Scientist: The target is an antitoxin Xre/MbcA/ParS-like toxin-binding domain-containing protein from Azospirillaceae.

Target sequence: MQVQEIVNVMGGRATFGRTVATPMDLQRRIGEGVAVDALDRVARHVYADPAARRILMNRIVPEGTLKRRLREGRLTPAEGERTARVANVIAHAEYVWRNVEDARQWLTTPHPEFADRAPIEVAVDEFGARHVEDILDAILHGLPA

Starting minibinder: MNVENIKIEYEIMAERLKGRNEKILKELEENYEKLEKAEDEETKYKYFLKTLSTILRGMYQGKVYDEVVEEARRRAQ

Predicted starting complex, target first:
């Protein structure tokens, strides 16, 4: 996905405090430590329910560590990279479906393509995220993956 | 976006689902019907994607992905 769409899912200027326009800009911000708010913004993009949001956040940053990051205000580079990976998948789904609610429904529904897991659950892992994006491309282009 | 681009895949998958997974078949048939009847581009796009998503779901659940793709190529010649 285009970097701006990923950044928007992560909270845009509210999270980054500046314009993030290129892949290298995003990589630099991740390396410096993205505001922990990005994790919450990503979860809010998918779930209205606070409990469901916390479950997704905990797939990226385990609960004990998450409480510490909330006090510190910033994610580690690895945590930020995982957050951006999930944000990319969300942006990709929104692009394909052209409707936020249709994208959310697809992202949160278990599918056989993902061994009866929801795409958003699988997207935390690098290979899982690649498979989710391959299926989205197949849906968009009319060709089986 | 073109309804005829997925007609062959729809027909193949519908045939394979009949008597095997009536729930997915019903969903597939409903989405395809809405696609055929759609008059505006936004609705056409929505149901084109839903139809393809349901076809893929059927292919993966039935583990027939390669078979469906091969048959579709033959019918398109």
């Amino acid at each position: 996905m285009q970097v701006q769409e990923i950044v928007n899912v992560m909270g845009g200027r509210a999270t980054f405090g500046r314009t993030v326009a290129t892949p290298m800009d995003l990589q630099r911000r991740i390396g410096e430590g993205v505001a922990v708010d990005a994790l919450d913004r990503v979860a809010r993009h998918v779930y209205a329910d606070p409990a469901a949001r916390r479950i997704l956040m905990n797939r990226i940053v385990p609960e004990g560590t998450l409480k510490r990051r909330l006090r510190e205000g910033r994610l580690t580079p690895a945590e930020g990279e995982r957050t951006a990976r999930v944000a990319n998948v969300i942006a990709h789904a929104e692009y394909v479906w052209r409707n936020v609610e249709d994208a959310r429904q697809w992202l949160t529904t278990p599918h056989p393509e993902f061994a009866d897991r929801a795409p958003i659950e699988v997207a935390v892992d690098e290979f899982g995220a690649r498979h989710v994006e391959d299926i989205l491309d197949a849906i968009l282009h009319g060709l089986p993956a | 976006m073109n309804v005829e681009n997925i007609k062959i895949e729809y027909e193949i998958m519908a045939e394979r689902l009949k008597g095997r997974n009536e729930k997915i078949l019903k969903e597939l048939e409903e989405n395809y019907e809405k696609l055929e009847k759609a008059e505006d581009e936004e609705t056409k796009y929505k149901y084109f994607l839903k139809t393809l998503s349901t076809i893929l779901r059927g292919m993966y659940q039935g583990k027939v992905y390669d078979e469906v793709v091969e048959e579709a190529r033959r019918r398109a010649q």

Colleague: Every structure and every shift in binding here is computed, not measured.

Scientist: Does Glu9→Tyr, in the binder's first helix, favour binding or disfavour it?

Colleague: It greatly favours predicted binding, and this variant becomes the reference, our best so far. Glutamate has no steady partner, whereas tyrosine lies against target Leu143 and Pro144 and hydrogen-bonds to the proline's backbone. Binder Asn5 also gains a bond to Leu143's backbone. A ring with a polar tip seems to suit this loop's nonpolar side chains and accessible backbone.

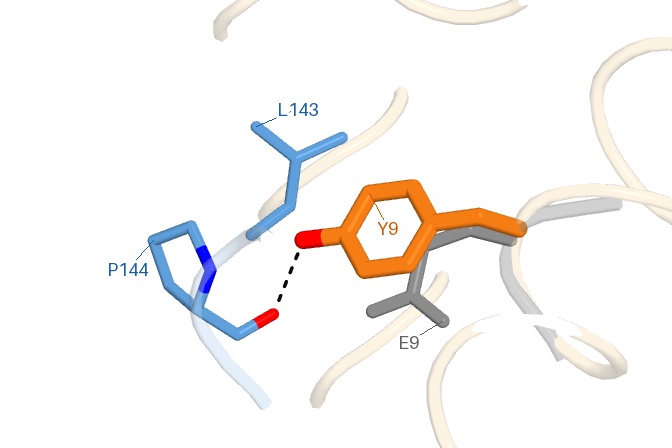
Glu9→Tyr beside target Leu143 and Pro144, with the old side chain gray, the new one orange and target residues blue. Here and below, any dashes link polar atoms that lie close in one sampled model; the discussion ignores those that don't recur across predictions.

Scientist: Any binding penalty from Lys46→Glu in helix 3?

Colleague: Yes, a large predicted penalty. Lysine only grazes target Trp97 and Asp102. Glutamate might repel that aspartate, but the variant cannot be placed reliably, so this is an inference.

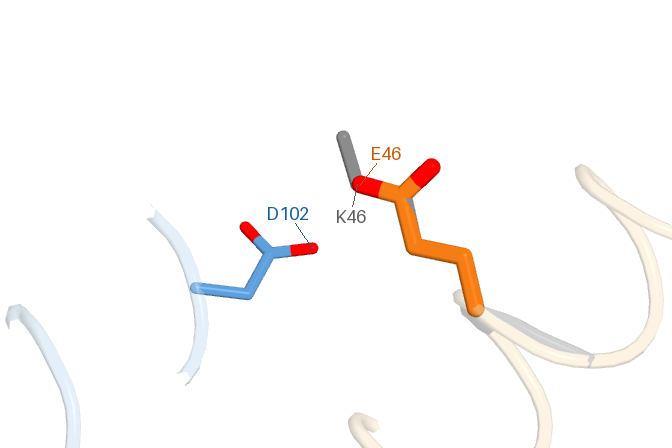
Lys46→Glu overlaid on the reference pose, near target Asp102.

Scientist: Does Val69→Trp in helix 4 give better affinity than the reference has?

Colleague: No, far poorer predicted affinity. Either residue touches target Pro144, but binder Tyr65 loses target Leu143, and binder Arg73 loses target Ala145. The bulky ring may hold its neighbours away from the target's tail.

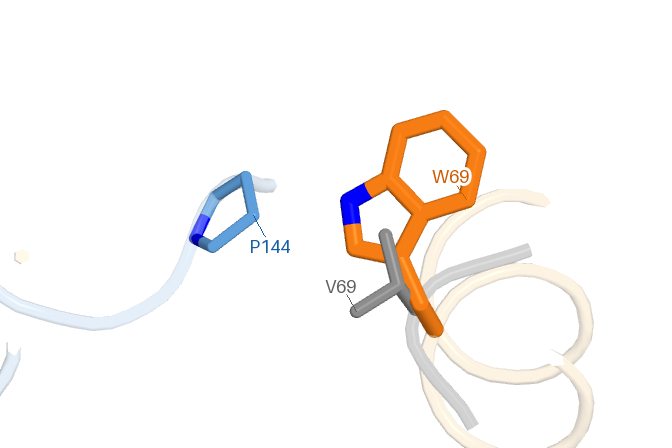
Val69→Trp beside target Pro144.

Scientist: Would the binder bind better or worse after Tyr45→His in helix 3?

Colleague: Worse, by prediction. Histidine keeps the hydrogen bond and packing with target Arg98 but drops the bond to target Val96's backbone, perhaps for lack of reach in this pose. Binder Leu49 also leaves Val96, and binder Asn5 loses its bond to target Leu143.

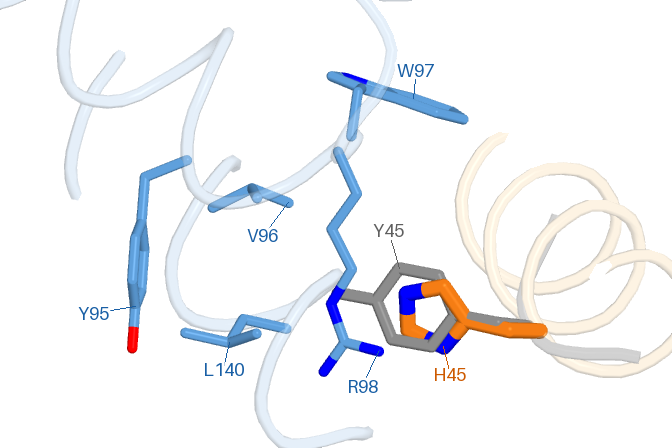
Tyr45→His among target Val96, Trp97 and Arg98.

Scientist: Pick the word for binding with Leu49→Val in helix 3: stronger or weaker?

Colleague: Much stronger, as modelled, making this the reference. Valine keeps target Trp97 and Ile139 while giving up Val96. Binder Tyr45 now rests against target Val96 and Leu140, though it loses its bond to Arg98, and binder Leu56 reaches target Ala138. The smaller side chain may let the helix seat better.

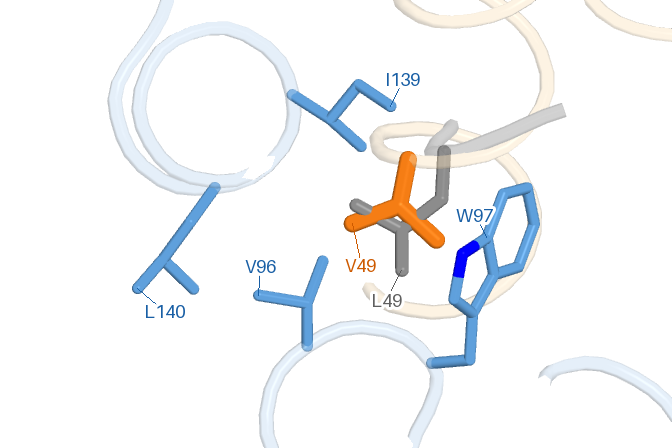
Leu49→Val among target Val96, Trp97, Ile139 and Leu140.

Scientist: Is binding favoured or disfavoured by Asn5→Ser in helix 1?

Colleague: Neither, the prediction suggests, so asparagine stays. Both hydrogen-bond to target Leu143's backbone, so either small polar residue seems adequate.

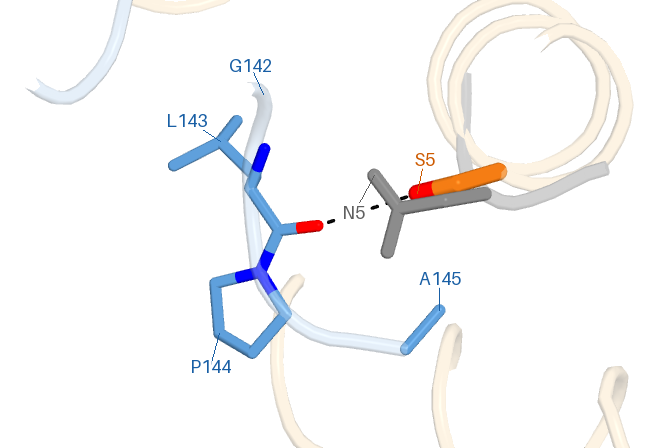
Asn5→Ser beside target Gly142 through Ala145.

Scientist: Is there a penalty for combining Tyr45→Asn, Val49→Glu and Leu52→Ile in helix 3?

Colleague: Yes, a heavy one in predicted binding. In the reference these positions cover target Val96, Trp97, Ile139 and Leu143, among others, while the variant has no dependable placement. Burying glutamate against nonpolar residues could be costly, but no substitution can be blamed alone.

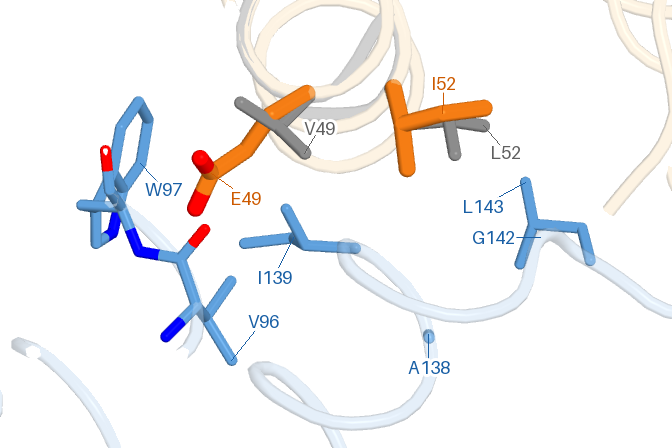
Leu52→Ile and Val49→Glu overlaid on the reference pose, near target Trp97, Ile139 and Leu143.

Scientist: Does Lys50→Ser in helix 3 improve on the reference's affinity?

Colleague: No, computed affinity is about equal, and lysine stays. Both residues only brush target Trp97. Binder Lys46 gains a salt bridge to target Asp102 while binder Tyr45 loses target Leu140, changes that may offset each other.

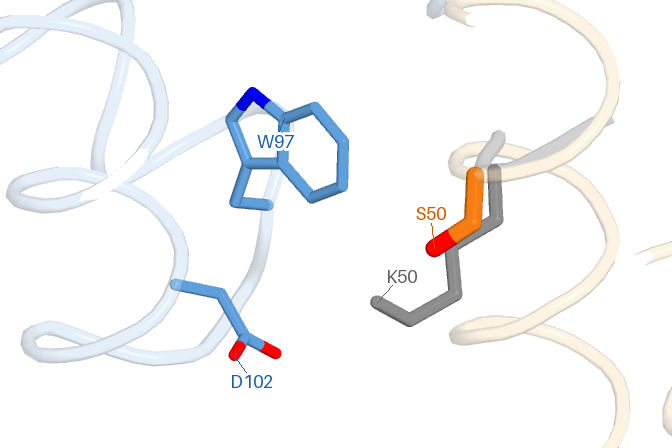
Lys50→Ser near target Trp97 and Asp102.

Scientist: Would binding be better or worse after Ser53→Leu, midway along helix 3?

Colleague: Far worse, as predicted. Serine fits against target Trp97 and Ile139, and leucine adds Trp106. However, binder Tyr45 loses its packing with target Val96 and Leu140, and binder Leu52 loses target Gly142. The extra bulk probably shifts the helix.

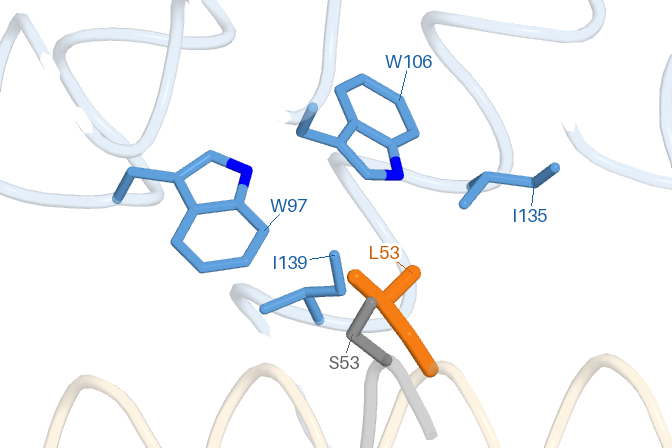
Ser53→Leu among target Trp97, Trp106 and Ile139.

Scientist: Stronger or weaker binding with Tyr45→Ile, Gln61→Val and Tyr65→Phe together?

Colleague: Much weaker, by prediction. In the reference, binder Tyr45 bonds to target Val96's backbone, Gln61 in helix 3 touches target Pro112, and Tyr65 in helix 4 touches target Leu143. Isoleucine's side chain cannot make that bond, but without a trustworthy pose or separate variants, the cause stays open.

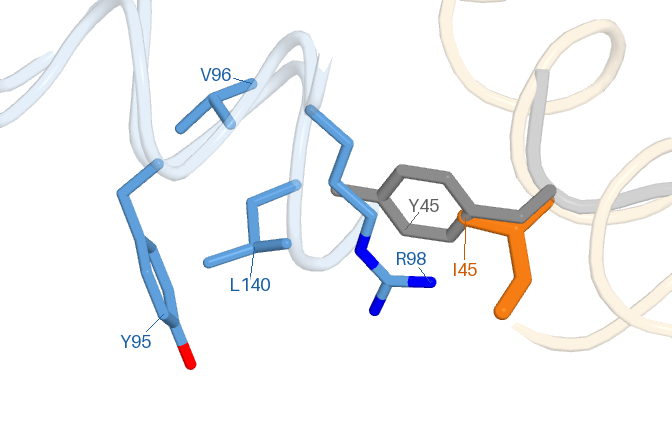
Tyr45→Ile overlaid on the reference pose, near target Val96, Arg98 and Leu140.

Scientist: Does Tyr45→Asp alone favour binding or disfavour it?

Colleague: It strongly disfavours modelled binding. Tyrosine bonds to target Val96 and lies against Val96, Arg98 and Leu140, while aspartate holds no lasting contact. It is probably too short, and its charge ill suited to a partly nonpolar site.

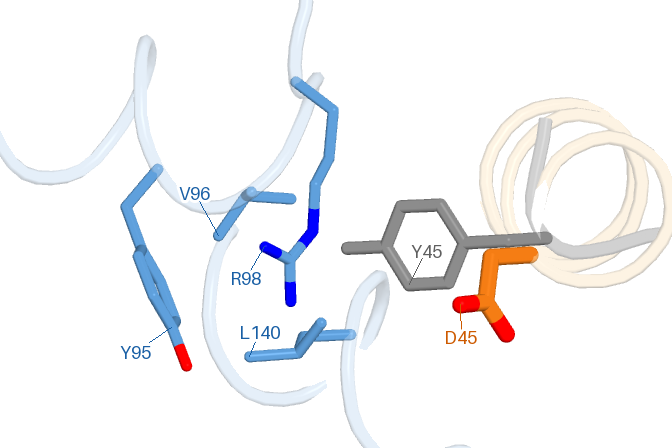
Tyr45→Asp near target Val96, Arg98 and Leu140.

Scientist: Any binding penalty from Ser53→Met?

Colleague: Yes, a predicted penalty, though smaller than leucine's. Methionine likewise adds target Trp106, while binder Tyr45 loses target Leu140 and binder Leu52 loses target Gly142. Its flexible chain may ease the crowding without removing it.

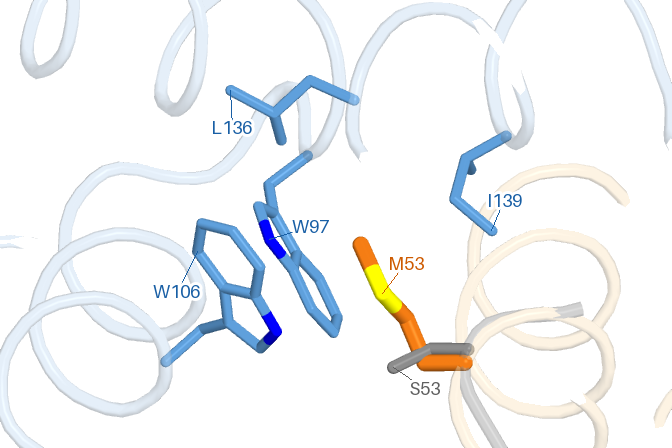
Ser53→Met among target Trp97, Trp106 and Ile139.

Scientist: Does Gln61→Ala give better affinity than the reference?

Colleague: No, about equal predicted affinity, so it is not adopted in this round. Alanine still touches target Pro112, suggesting that glutamine's amide adds little.

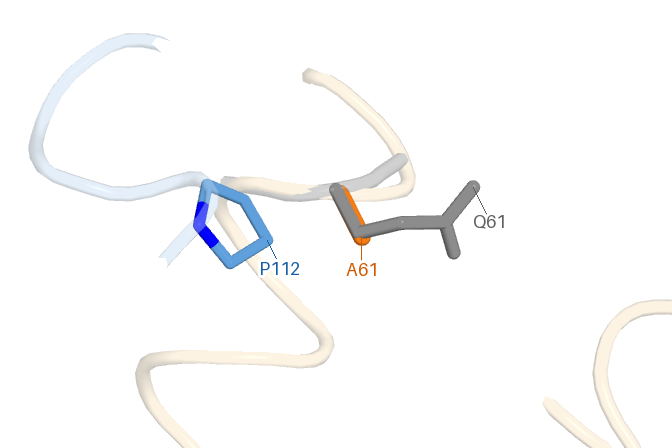
Gln61→Ala beside target Pro112.

Scientist: Would the binder hold better or worse after Asn5→Tyr?

Colleague: Worse, as computed. Tyrosine trades the hydrogen bond to target Leu143's backbone for contact with Ala145. Serine keeps that bond and is tolerated, so the bond appears to be worth more.

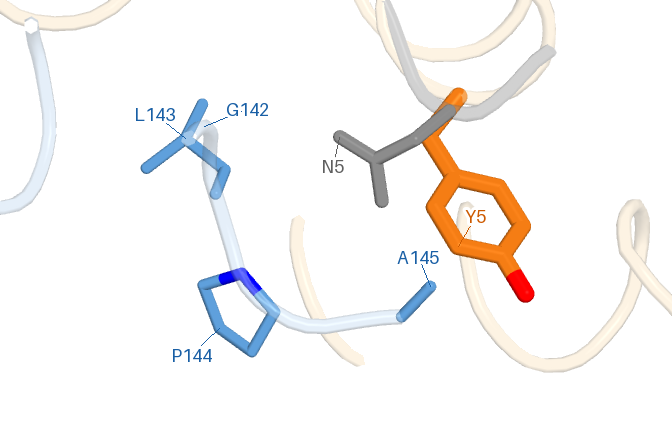
Asn5→Tyr beside target Gly142 through Ala145.

Scientist: Which word fits binding after Arg57→Asp in helix 3: stronger or weaker?

Colleague: Stronger, by prediction, and this becomes the reference. Arginine simply rests on target Pro112. Aspartate keeps that contact, hydrogen-bonds to His111 and makes a backbone hydrogen bond with Glu113. Binder Lys46 also forms a salt bridge with target Asp102, and binder Ser53 bonds to target Trp106. These gains apparently outweigh Glu113's nearby negative charge and some lost packing at binder Tyr45 and Leu52.

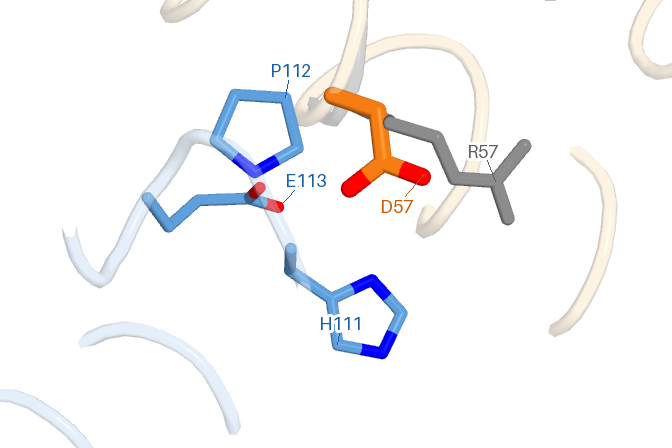
Arg57→Asp beside target His111, Pro112 and Glu113.

Scientist: Do Leu52→Ala, Gln61→Ala and Arg73→Lys together favour binding or disfavour it?

Colleague: They favour predicted binding, and all three enter the reference. Ala52 retains target Ile139 and Leu143, Ala61 retains target Pro112, and Lys73 in helix 4 settles against target Ala145, which arginine only skims. Binder Asn5 and Ile6 gain target Gly142, although binder Tyr65 loses Leu143. A smaller residue 52 might let helix 1 approach, but the credit cannot be assigned; only Gln61→Ala has a separate result, and it is neutral.

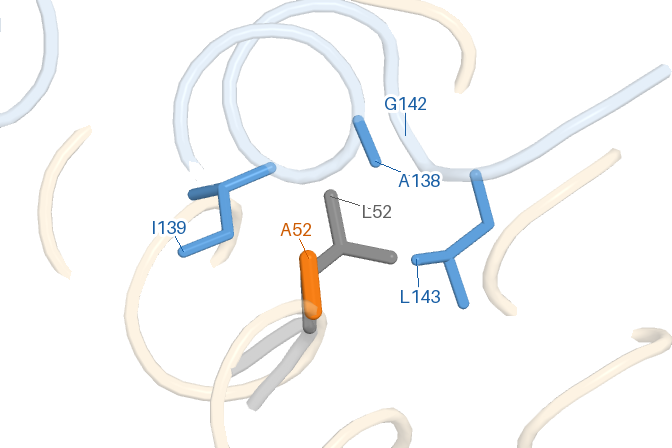
Leu52→Ala among target Ile139, Gly142 and Leu143.

Scientist: Any penalty from Tyr45→His on this reference?

Colleague: None predicted, and no bonus either, so tyrosine stays. This time histidine keeps the bond to target Val96's backbone and adds one to Arg98, though packing with Val96 goes. Keeping that backbone bond may be why the earlier penalty disappears.

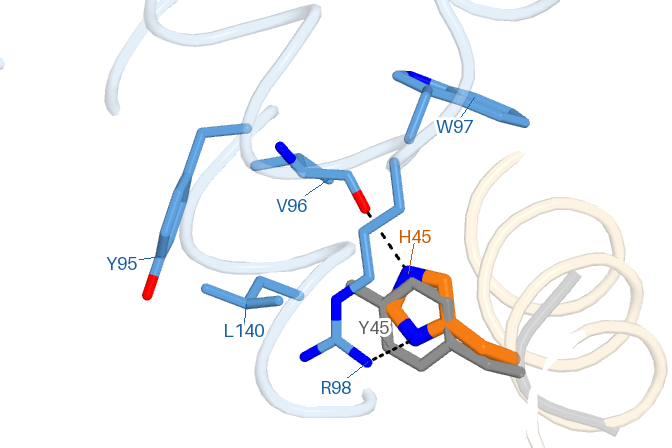
Tyr45→His among target Val96, Trp97 and Arg98.

Scientist: Does combining Tyr45→His, Asp57→His and Lys73→Arg give better affinity?

Colleague: No, expected affinity is about equal, and the reference stands. His45 again bonds to target Val96 and Arg98. His57 keeps a bond to target His111 and avoids the like charge at Glu113, but loses the backbone bond there. Arg73 bonds to target Ala145's backbone, while binder Lys46 loses its salt bridge. The gains and losses may cancel.

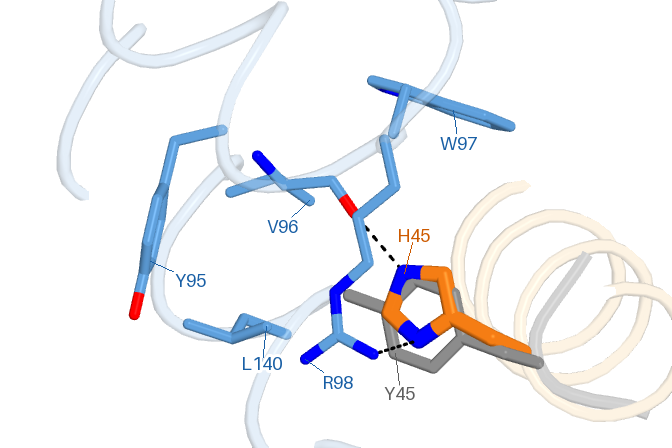
Tyr45→His in the combined variant, near target Val96 and Arg98.

Scientist: Would binding be better or worse after Val49→Leu?

Colleague: Far worse, by prediction. Valine nestles against target Trp97 and Ile139, while the leucine variant gives no reliable pose to inspect. The result agrees with the earlier, opposite substitution and suggests that room here is limited.

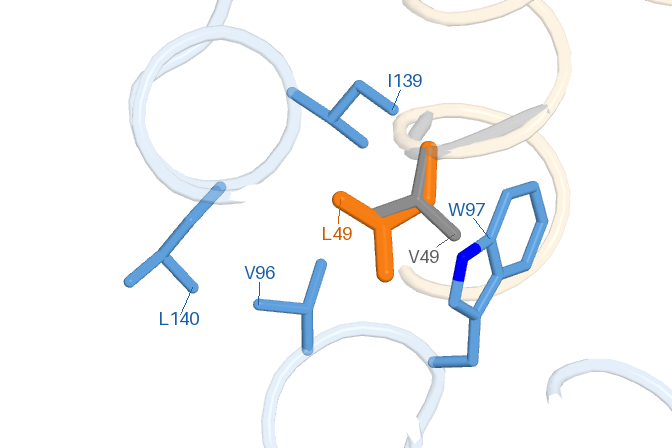
Val49→Leu overlaid on the reference pose, near target Trp97 and Ile139.

Scientist: Which design comes out best overall?

Colleague: The one carrying Glu9→Tyr, Leu49→Val, Leu52→Ala, Arg57→Asp, Gln61→Ala and Arg73→Lys. It is predicted to bind far better than the start, with a confidently modelled interface.

Its sequence: MNVENIKIYYEIMAERLKGRNEKILKELEENYEKLEKAEDEETKYKYFVKTASTILDGMYAGKVYDEVVEEAKRRAQ

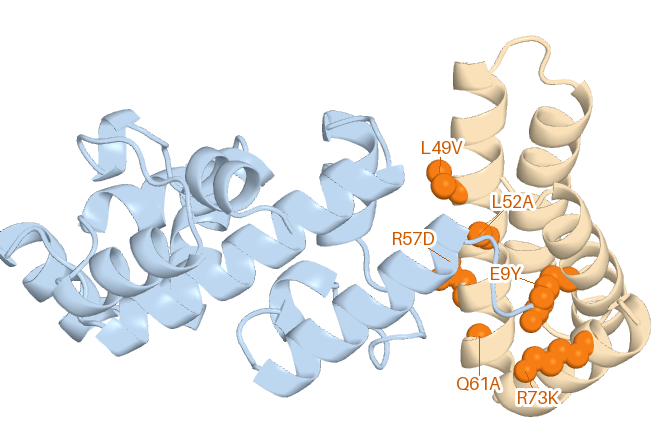
The whole final complex, with the target pale blue, the binder pale orange and side chains that differ from the start as orange spheres.

Scientist: So what does this target want from a binder?

Colleague: The predictions favour a helix with compact side chains facing target Trp97 and Ile139: valine at binder position 49 and serine at 53, with alanine accommodated at 52. At one end, position 45 does best with a ring that bonds to target Val96's backbone, either tyrosine or, in some settings, histidine. At the other, position 57 benefits from a hydrogen bond to target His111. Along the target's tail, they favour tyrosine at binder position 9 and a small polar residue at 5, both bonding to backbone. Binder positions 50 and 61 tolerate trimming.

They argue against leucine at 49, bulky residues at 5, 53 or 69, and negative charge at 45 or 46. A larger side chain can gain a contact of its own while costing its neighbours theirs.